The binder covered a stretch of β-strands and connecting loops near the N-terminus of the ATP synthase F1 epsilon subunit from the canis group, and reached across to a nearby helix. All structures, and the direction of every change in binding, came from computation and were never checked by experiment.

The target sequence: MKYLSVEFITPDAFLEVTNVLSITSYTVDGEFVILPGHEKYIIELRSGIIKLKVDTGLSLFYILNPILKVDLYNCKILANQFINACDVNAVILKKYKQDIEKILHCISDKALLKMAQMQLNFINQIVS

The starting antibody Fv: VH: EVQLVESGGGLVQPGGSLRLSCAASGFTVSERVIHWVRQAPGKGLEWVAAISPSSGRTYYADSVKGRFTISADTSKNTAYLQMNSLRAEDTAVYYCSRTVHYNGLGVWGQGTLVTVSS VL: DIQMTQSPSSLSASVGDRVTITCRASQDPSSYVAWYQQKPGKAPKLLIYSADRLQSGVPSRFSGSRSGTDFTLTISSLQPEDFATYYCQQQARRSWTFGQGTKVEIK

This is the structural model for those sequences.
């Protein structure tokens, strides 16, 4: 049995995906593929799409500000947010966008404002 | 062969403290998220806390935040729930559980009873 | 938090009946809803994960489905061992909330 176990982790949620045959992700330097048995490694990925090949097909996720850690058969992806592409719902994303837009006028801290703008850009990328 | 065994339950007075243990076998506790779920007598299931031991992230229900602390000790392959400032409404059977596919809680211990009574 | 409103709270049925239990989520949990069976004095048992995927070792008479924020557990032909309490749970984000349960009893 040669599978990866992948855990997506955010401040308020997580998702575990098992029976993963490969992970295709992207860095500033290009495509990065992880297979079961991969040596211990930590890398910052580009925000956008990550592809998980599972025994039943292909699972796509949109990820924001991800750091990937792998050790042999275990992979952890720490991110600000993740969304399964098959679960993208335009109504929900419109609501998230509206919630962020409501608070933009109240944000005075520069770091928090940058985070809010990044989330808006991420949502706009998914719905486009 | 994958097992979780809870221990540490008992009778405790209101305001007291108790530490529950969840000993894992057949897997390494750092490989999966561990949950505590409780069930008051005659009532439904209530999620209490979760830990991702590999990332160190912890999550708590609002009803226990500030009073309960979830932790894991990978050298002992055990997760813990430290319960402080206990109240009568914390009386329940406490289950530890492990995730399997897509966050499903597929491995459960048999539970340990905590009774908070004067 | 995402609230899970489960219905009915109880039902009586005969062996062979088709039983349907519904959970409504207050906010969209995507497909991350699980169903559990619990018998008295026992820990819960996972039946369905990811809304419609059958856990290994669970009989095929159990199935799950999703329509929007409504999630359904169906037992196509109730068996004597199926008299139990059933819970749904959203698994998308904290607080990973359970429904209040549905007790299935012999008519």
């Amino acid at each position: 049995m040669k599978y990866l176990s992948v855990e997506f982790i955010t401040p308020d949620a997580f998702l575990e995906v098992t029976n993963v045959l490969s992970i295709t992700s992207y860095t500033v330097d290009g495509e990065f593929v992880i297979l079961p048995g991969h040596e211990k490694y930590i890398i910052e990925l580009r925000s956008g799409i990550i592809k998980l090949k599972v025994d039943t097909g292909l699972s796509l996720f949109y990820i924001l500000n991800p750091i990937l850690k792998v050790d042999l058969y275990n992979c952890k992806i720490l991110a600000n947010q993740f969304i399964n592409a098959c679960d993208v719902n335009a109504v929900i994303l419109k609501k998230y966008k509206q919630d962020i837009e409501k608070i933009l006028h109240c944000i005075s801290d520069k770091a928090l404002l940058k985070m809010a703008q990044m989330q808006l850009n991420f949502i706009n990328q998914i719905v486009s | 062969e994958v097992q979780l065994v809870e221990s540490g339950g008992g009778l405790v007075q209101p305001g007291g403290s108790l530490r529950l243990s969840c000993a894992a076998s057949g897997f390494t506790v750092s490989e999966r998220v561990i949950h505590w779920v409780r069930q008051a007598p005659g009532k439904g299931l209530e999620w209490v806390a979760a830990i991702s031991p590999s990332s160190g992230r912890t999550y708590y229900a609002d009803s226990v935040k500030g009073r309960f602390t979830i932790s894991a000790d990978t050298s002992k392959n055990t997760a813990y729930l430290q319960m402080n400032s206990l109240r009568a409404e914390d009386t329940a059977v406490y289950y530890c559980s492990r995730t399997v596919h897509y966050n499903g809680l597929g491995v459960w211990g048999q539970g340990t009873l905590v009774t908070v009574s004067s | 938090d995402i609230q899970m409103t489960q219905s009915p709270s109880s039902l009586s049925a005969s062996v062979g009946d088709r039983v349907t239990i519904t959970c409504r989520a207050s906010q969209d949990p995507s497909s991350y809803v699980a169903w559990y069976q619990q018998k008295p004095g026992k820990a819960p048992k996972l039946l369905i994960y990811s809304a419609d995927r059958l856990q290994s070792g669970v009989p095929s008479r159990f199935s799950g489905s999703r329509s929007g924020t409504d999630f359904t557990l169906t037992i196509s032909s109730l068996q004597p061992e199926d008299f139990a309490t059933y819970y749904c749970q959203q698994q998308a984000r904290r607080s990973w909330t359970f429904g209040q349960g549905t007790k299935v009893e012999i008519k």

Numbering is sequential along each chain. Binder residues are marked heavy or light, and all others belong to the target. At the outset, heavy CDR3 lay along the target from Phe14 to Thr18, heavy CDR2 faced Glu7, Ile9 and Lys76, and the light chain spanned from Asp12 to Asp87.

The first step was heavy R57Q/N103R. Heavy Arg57 had rested against Ile9 and hydrogen-bonded to the Thr10 backbone, while heavy Asn103 had bonded to the backbone of Phe14 and Glu16 and touched Phe14 and Leu15. For this pair, the predicted binding verdict was unfavorable. The variant could not be placed reliably on the target, so its contacts were unknown. Losing the asparagine's hold on the strand was a plausible cause, but neither swap was tested alone.

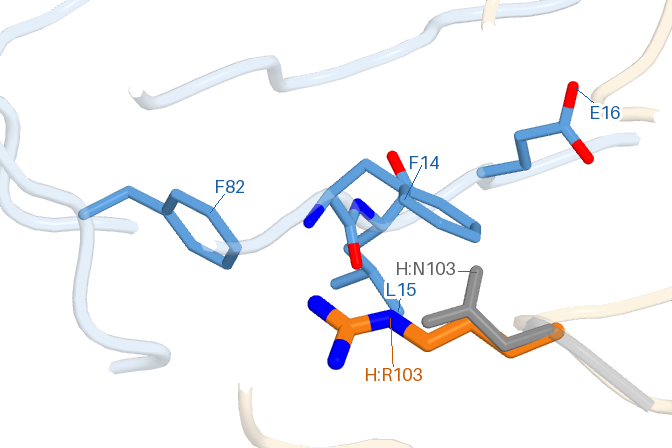
Heavy N103R near Phe14, Leu15 and Glu16, with the variant overlaid on the earlier pose, the old side chain gray, the new one orange and target residues blue. Each close-up shows one of several predicted models, with close polar atoms joined by dashes; a bond that most other predictions lack is treated as absent in the text.

Step two was heavy H101Y, replacing a histidine that touched and hydrogen-bonded to Thr18. By the model's reckoning, the variant was about as good a binder as the running best, still the starting design. The tyrosine held Thr18 through its backbone and reached Asn19, Val54, Asp55 and Thr56, bonding to Asp55. Heavy Tyr102 lost Leu15 and heavy Asn103 lost its packing against Phe14, which may have cancelled the gains.

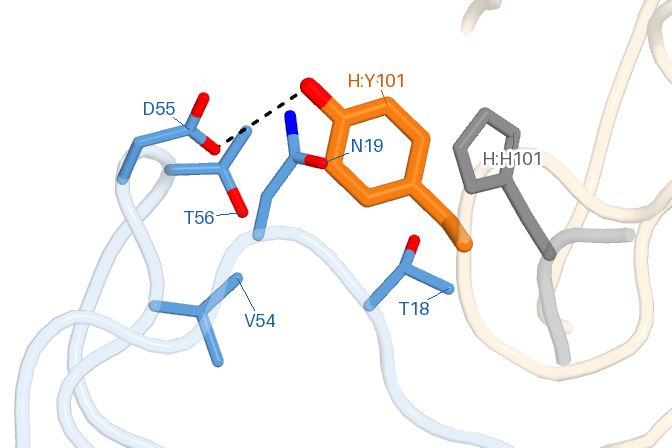
Heavy H101Y with Thr18, Asn19, Val54, Asp55 and Thr56.

Step three, heavy R57Y, changed only the arginine that met Ile9 and the Thr10 backbone. Set against the running best, the variant's predicted affinity came out ahead, and the swap was kept. The tyrosine gave up the hydrogen bond but lay against both Ile9 and Leu78. These aliphatic side chains probably suited an aromatic ring better than a flexible, charged arginine.

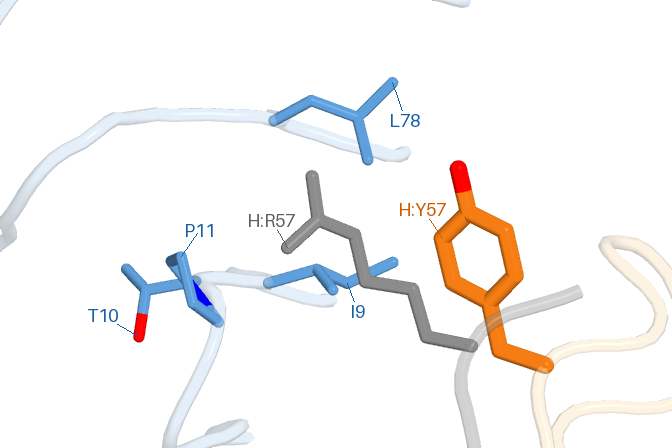
Heavy R57Y with Ile9, Thr10, Pro11 and Leu78.

Step four tried heavy H101Y on this new background, where the histidine only grazed Glu16 and Thr18. The computed binding verdict was neutral, and the histidine stayed. The tyrosine again reached Asn19 and the stretch from Val54 to Thr56, and heavy Asn103 again lost its packing against Phe14. A wider footprint did not by itself bring a benefit.

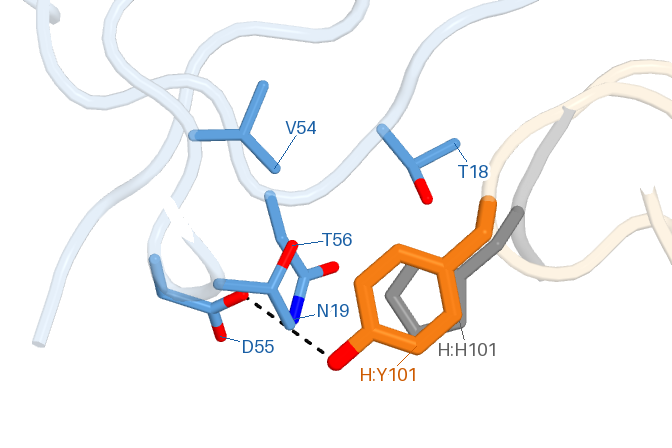
Heavy H101Y beside Thr18, Asn19 and Val54 through Thr56.

Step five, heavy S30T, altered a CDR1 serine with no lasting target contact. The model judged the variant about as good a binder as the running best, which was left unchanged. The threonine only brushed Asn74, so its extra methyl group probably had little to be buried against.

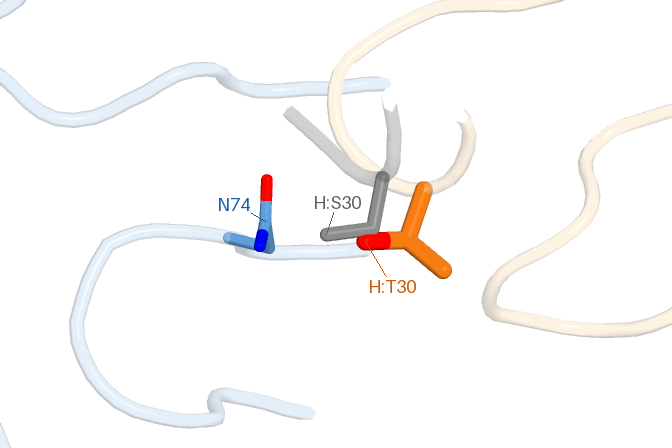
Heavy S30T beside Asn74.

In step six, heavy S55L replaced a CDR2 serine in faint contact with Lys76. Modelled affinity came out about even with the running best, and the swap was dropped. The leucine settled against Ile9 and Lys76, and the contacts did not explain why this added packing brought no gain.

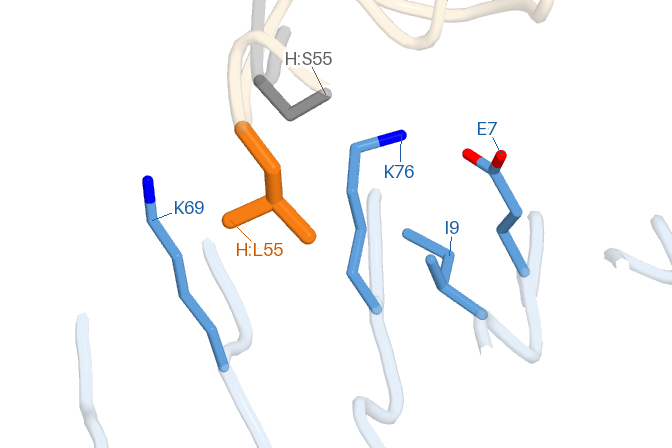
Heavy S55L with Glu7, Ile9, Lys69 and Lys76.

Step seven was heavy R32S/N103L. Heavy Arg32 had only skimmed Ser5, Glu16 and Thr18, while heavy Asn103 still bonded to the backbone of Phe14 and Glu16. Here the predicted binding verdict was strongly unfavorable, and no dependable pose emerged. Leucine is close to asparagine in size but lacks the amide that can both donate to and accept from a strand's backbone. Both rejected pairs had removed heavy Asn103, which made it the leading suspect, though the accompanying swaps could have contributed.

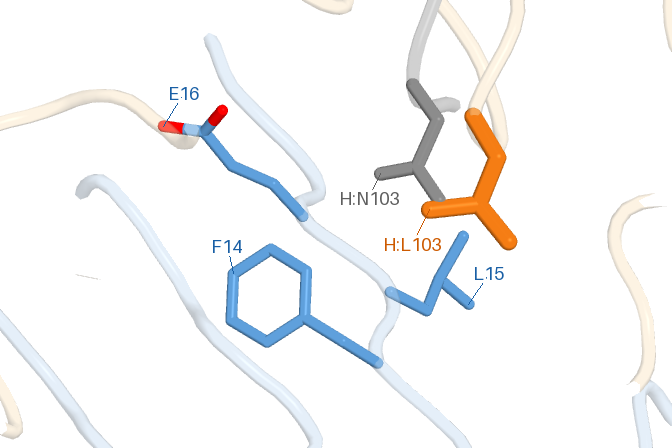
Heavy N103L with Phe14, Leu15 and Glu16.

Step eight, heavy V33N, changed a valine that sat against Phe14 and Glu16 and bonded to Glu16 through its own backbone. As the model saw it, the variant bound about as well as the running best, so the valine remained. The asparagine preserved those contacts and added side-chain hydrogen bonds to Glu7 and Glu16. The cost of stripping water from these polar groups may have used up what the bonds offered.

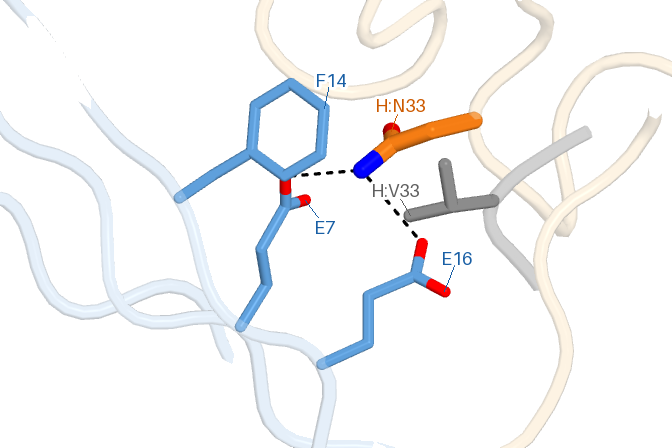
Heavy V33N with Glu7, Phe14 and Glu16.

Step nine was heavy H101Q, at the histidine lying loosely by Glu16 and Thr18. Against the running best, predicted affinity came out far ahead, and the swap was carried forward. The glutamine packed against Val17 and Thr18 and hydrogen-bonded to both the backbone and side chain of Thr18. Its flexible amide probably fitted this spot more closely than either ring had. Light Arg66 also gained a salt bridge to Asp87, but that had appeared in step eight without a net benefit.

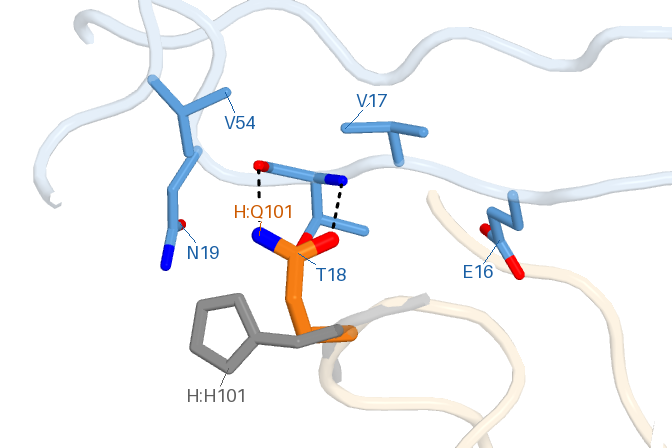
Heavy H101Q with Glu16, Val17, Thr18 and Asn19.

Step ten, heavy S52E, replaced a serine hydrogen-bonded to Glu7. The computed verdict on binding was unfavorable, and the serine was retained. The glutamate touched Glu7 and Ile9 and formed a salt bridge with Lys76, but it put a negative charge close to that of Glu7. Repulsion likely outweighed the new ion pair, and heavy Ser54 also lost its bond to Lys76.

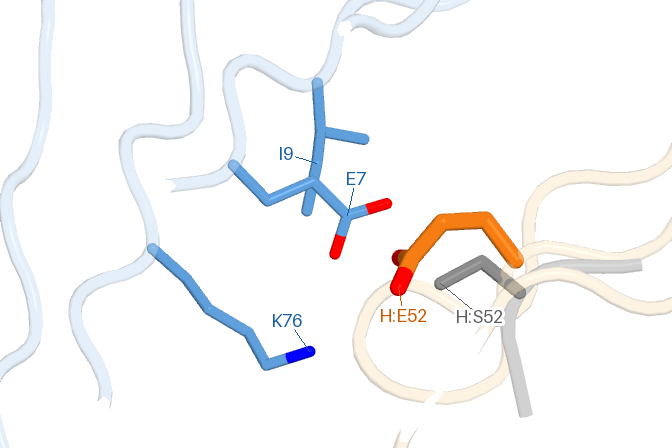
Heavy S52E with Glu7, Ile9 and Lys76, the old binder overlaid on the new pose.

Step eleven was heavy Y102F/light V33R. Heavy Tyr102 had covered Leu15 and Val17, paired backbones with Glu16 and hydrogen-bonded to Ser59; light Val33 had no persistent target contact. By the model's reckoning, the variant was a stronger binder than the running best, and both swaps were adopted. The phenylalanine kept everything but the Ser59 bond, suggesting that the hydroxyl was dispensable. Light Arg33 stayed off the target, although neighbouring light Tyr32 gained Phe82. Heavy Thr99 and heavy Asn103 engaged Glu16 further, while heavy Val33 lost Phe14. The loops may have settled more favorably, but neither swap could be credited alone.

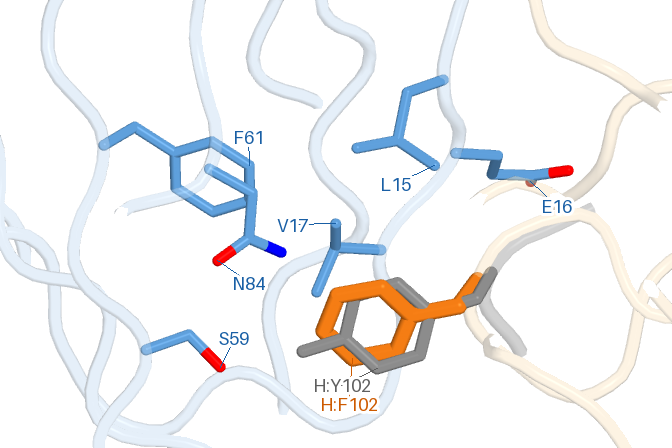
Heavy Y102F with Leu15, Glu16, Val17, Ser59 and Phe61.

Step twelve, heavy V33Y, revisited the valine, which now packed against Glu16 and bonded to it through the backbone. Its modelled affinity fell behind the running best, and the swap was discarded. The tyrosine bonded to Glu7 and reached Phe14, yet heavy Thr99 and heavy Asn103 lost their newly gained contacts with Glu16. Since the smaller asparagine had been tolerated, the ring's bulk probably disturbed the seating of heavy CDR3.

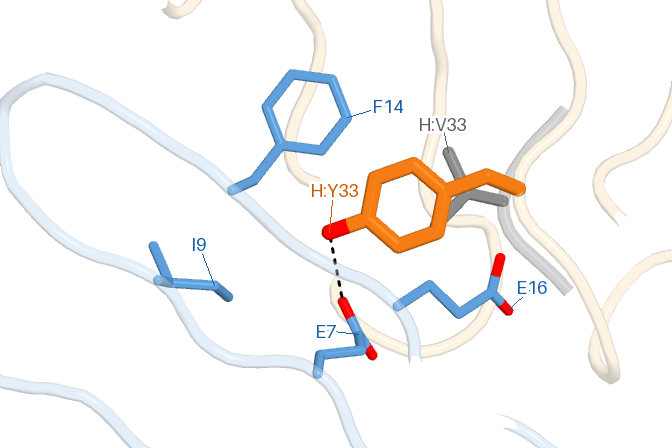
Heavy V33Y with Glu7, Ile9, Phe14 and Glu16.

Step thirteen was heavy V100A/light S30K. Heavy Val100 had met Thr18 only through a backbone hydrogen bond, and light Ser30 had leaned on Asp87. The predicted binding verdict was favorable, and both swaps joined the running best. Each position kept its contact, while heavy Phe102 reached Phe61 and the heavy Glu31 backbone bonded to Asn74. The smaller alanine may have eased the loop's fit, or the lysine may have complemented the charge of Asp87, though it formed no salt bridge. The two effects could not be separated.

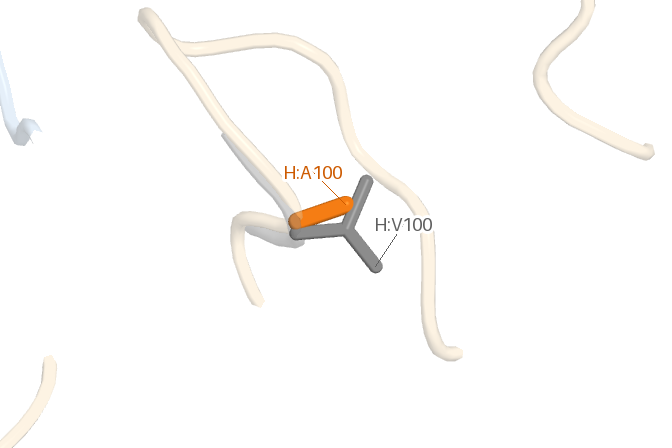
Heavy V100A, with no target residue near enough to be drawn.

Step fourteen was heavy S54D/Y59W. Heavy Ser54 had hydrogen-bonded to Asn74 and Lys76, and heavy Tyr59 had rested on Phe14. The model rated the variant about as good a binder as the running best, and neither swap was kept. The aspartate touched Lys76 without the serine's bonds, while the tryptophan covered Ile9 as well as Phe14. Heavy Tyr57 lost Leu78 and heavy Phe102 lost Phe61, so gains and losses plausibly balanced.

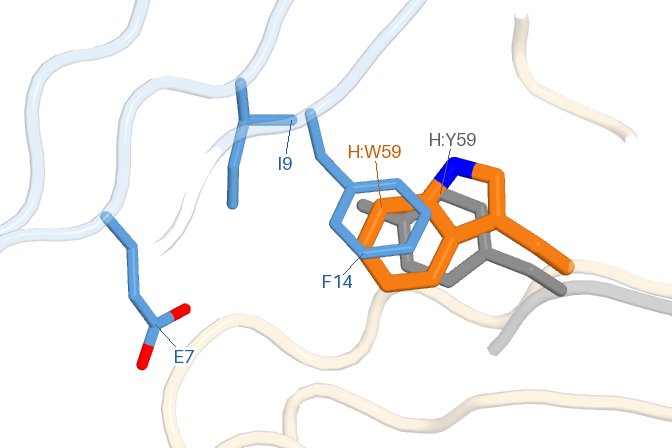
Heavy Y59W with Glu7, Ile9 and Phe14.

Step fifteen was heavy R32H/light R93E. Heavy Arg32 by then formed a salt bridge with Glu16 and touched Thr18, while light Arg93 only grazed Asp12 and Ala13. Computed affinity came out about level with the running best, so both arginines stayed. The histidine hydrogen-bonded to Glu16, perhaps making up for the salt bridge, and the glutamate remained at the fringe of Asp12, Ala13 and Phe14.

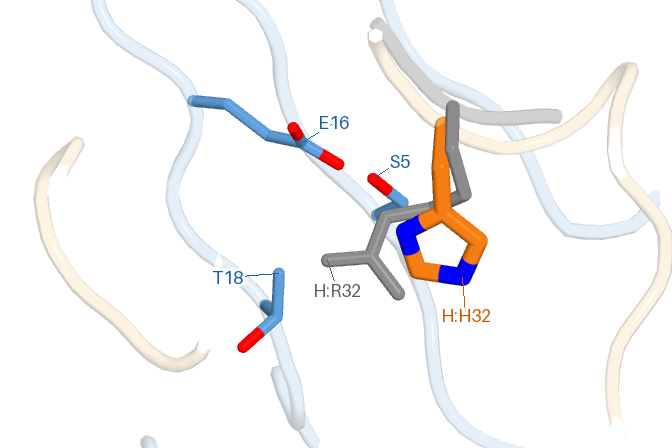
Heavy R32H with Ser5, Glu16 and Thr18.

The best design overall came from step thirteen and carried heavy R57Y/V100A/H101Q/Y102F with light S30K/V33R. It was predicted to bind far better than the starting design, and its interface was modelled with confidence.

Its sequence: VH: EVQLVESGGGLVQPGGSLRLSCAASGFTVSERVIHWVRQAPGKGLEWVAAISPSSGYTYYADSVKGRFTISADTSKNTAYLQMNSLRAEDTAVYYCSRTAQFNGLGVWGQGTLVTVSS VL: DIQMTQSPSSLSASVGDRVTITCRASQDPKSYRAWYQQKPGKAPKLLIYSADRLQSGVPSRFSGSRSGTDFTLTISSLQPEDFATYYCQQQARRSWTFGQGTKVEIK

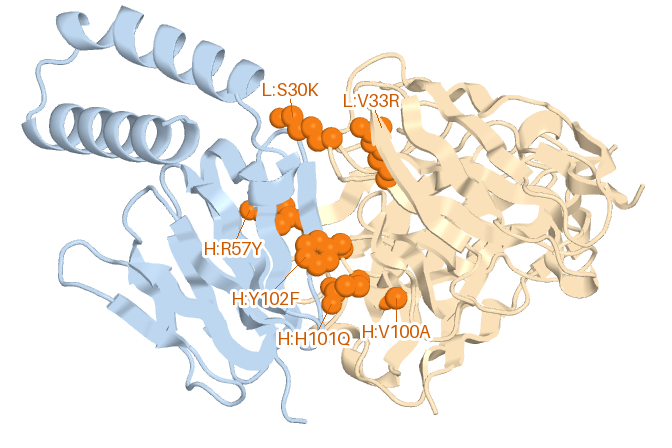
The whole final complex, with the target pale blue, the binder pale orange and side chains that differ from the start as orange spheres.

The predictions favored a binder that followed the target closely from Phe14 to Thr18. That meant a glutamine at heavy 101 for Thr18, an aromatic ring at heavy 102 over Leu15, Val17 and Phe61, and probably an asparagine at heavy 103 for the strand's backbone. In heavy CDR2, they favored a tyrosine at heavy 57 over Ile9 and Leu78, and a small hydrogen-bond donor at heavy 52 beside Glu7. Heavy Tyr59 and light Trp96 flanked Phe14, while light Lys30, light Ser31 and light Arg66 met Asp87, though none was tested alone. The swaps from steps eleven and thirteen were supported only as pairs.

The predictions argued against an acid at heavy 52, a bulky ring at heavy 33 and, less certainly, any loss of heavy Asn103. Extra contacts from leucine at heavy 55 or tyrosine at heavy 101 left predicted binding about where it was, whereas the largest gain came with a closer polar fit to Thr18.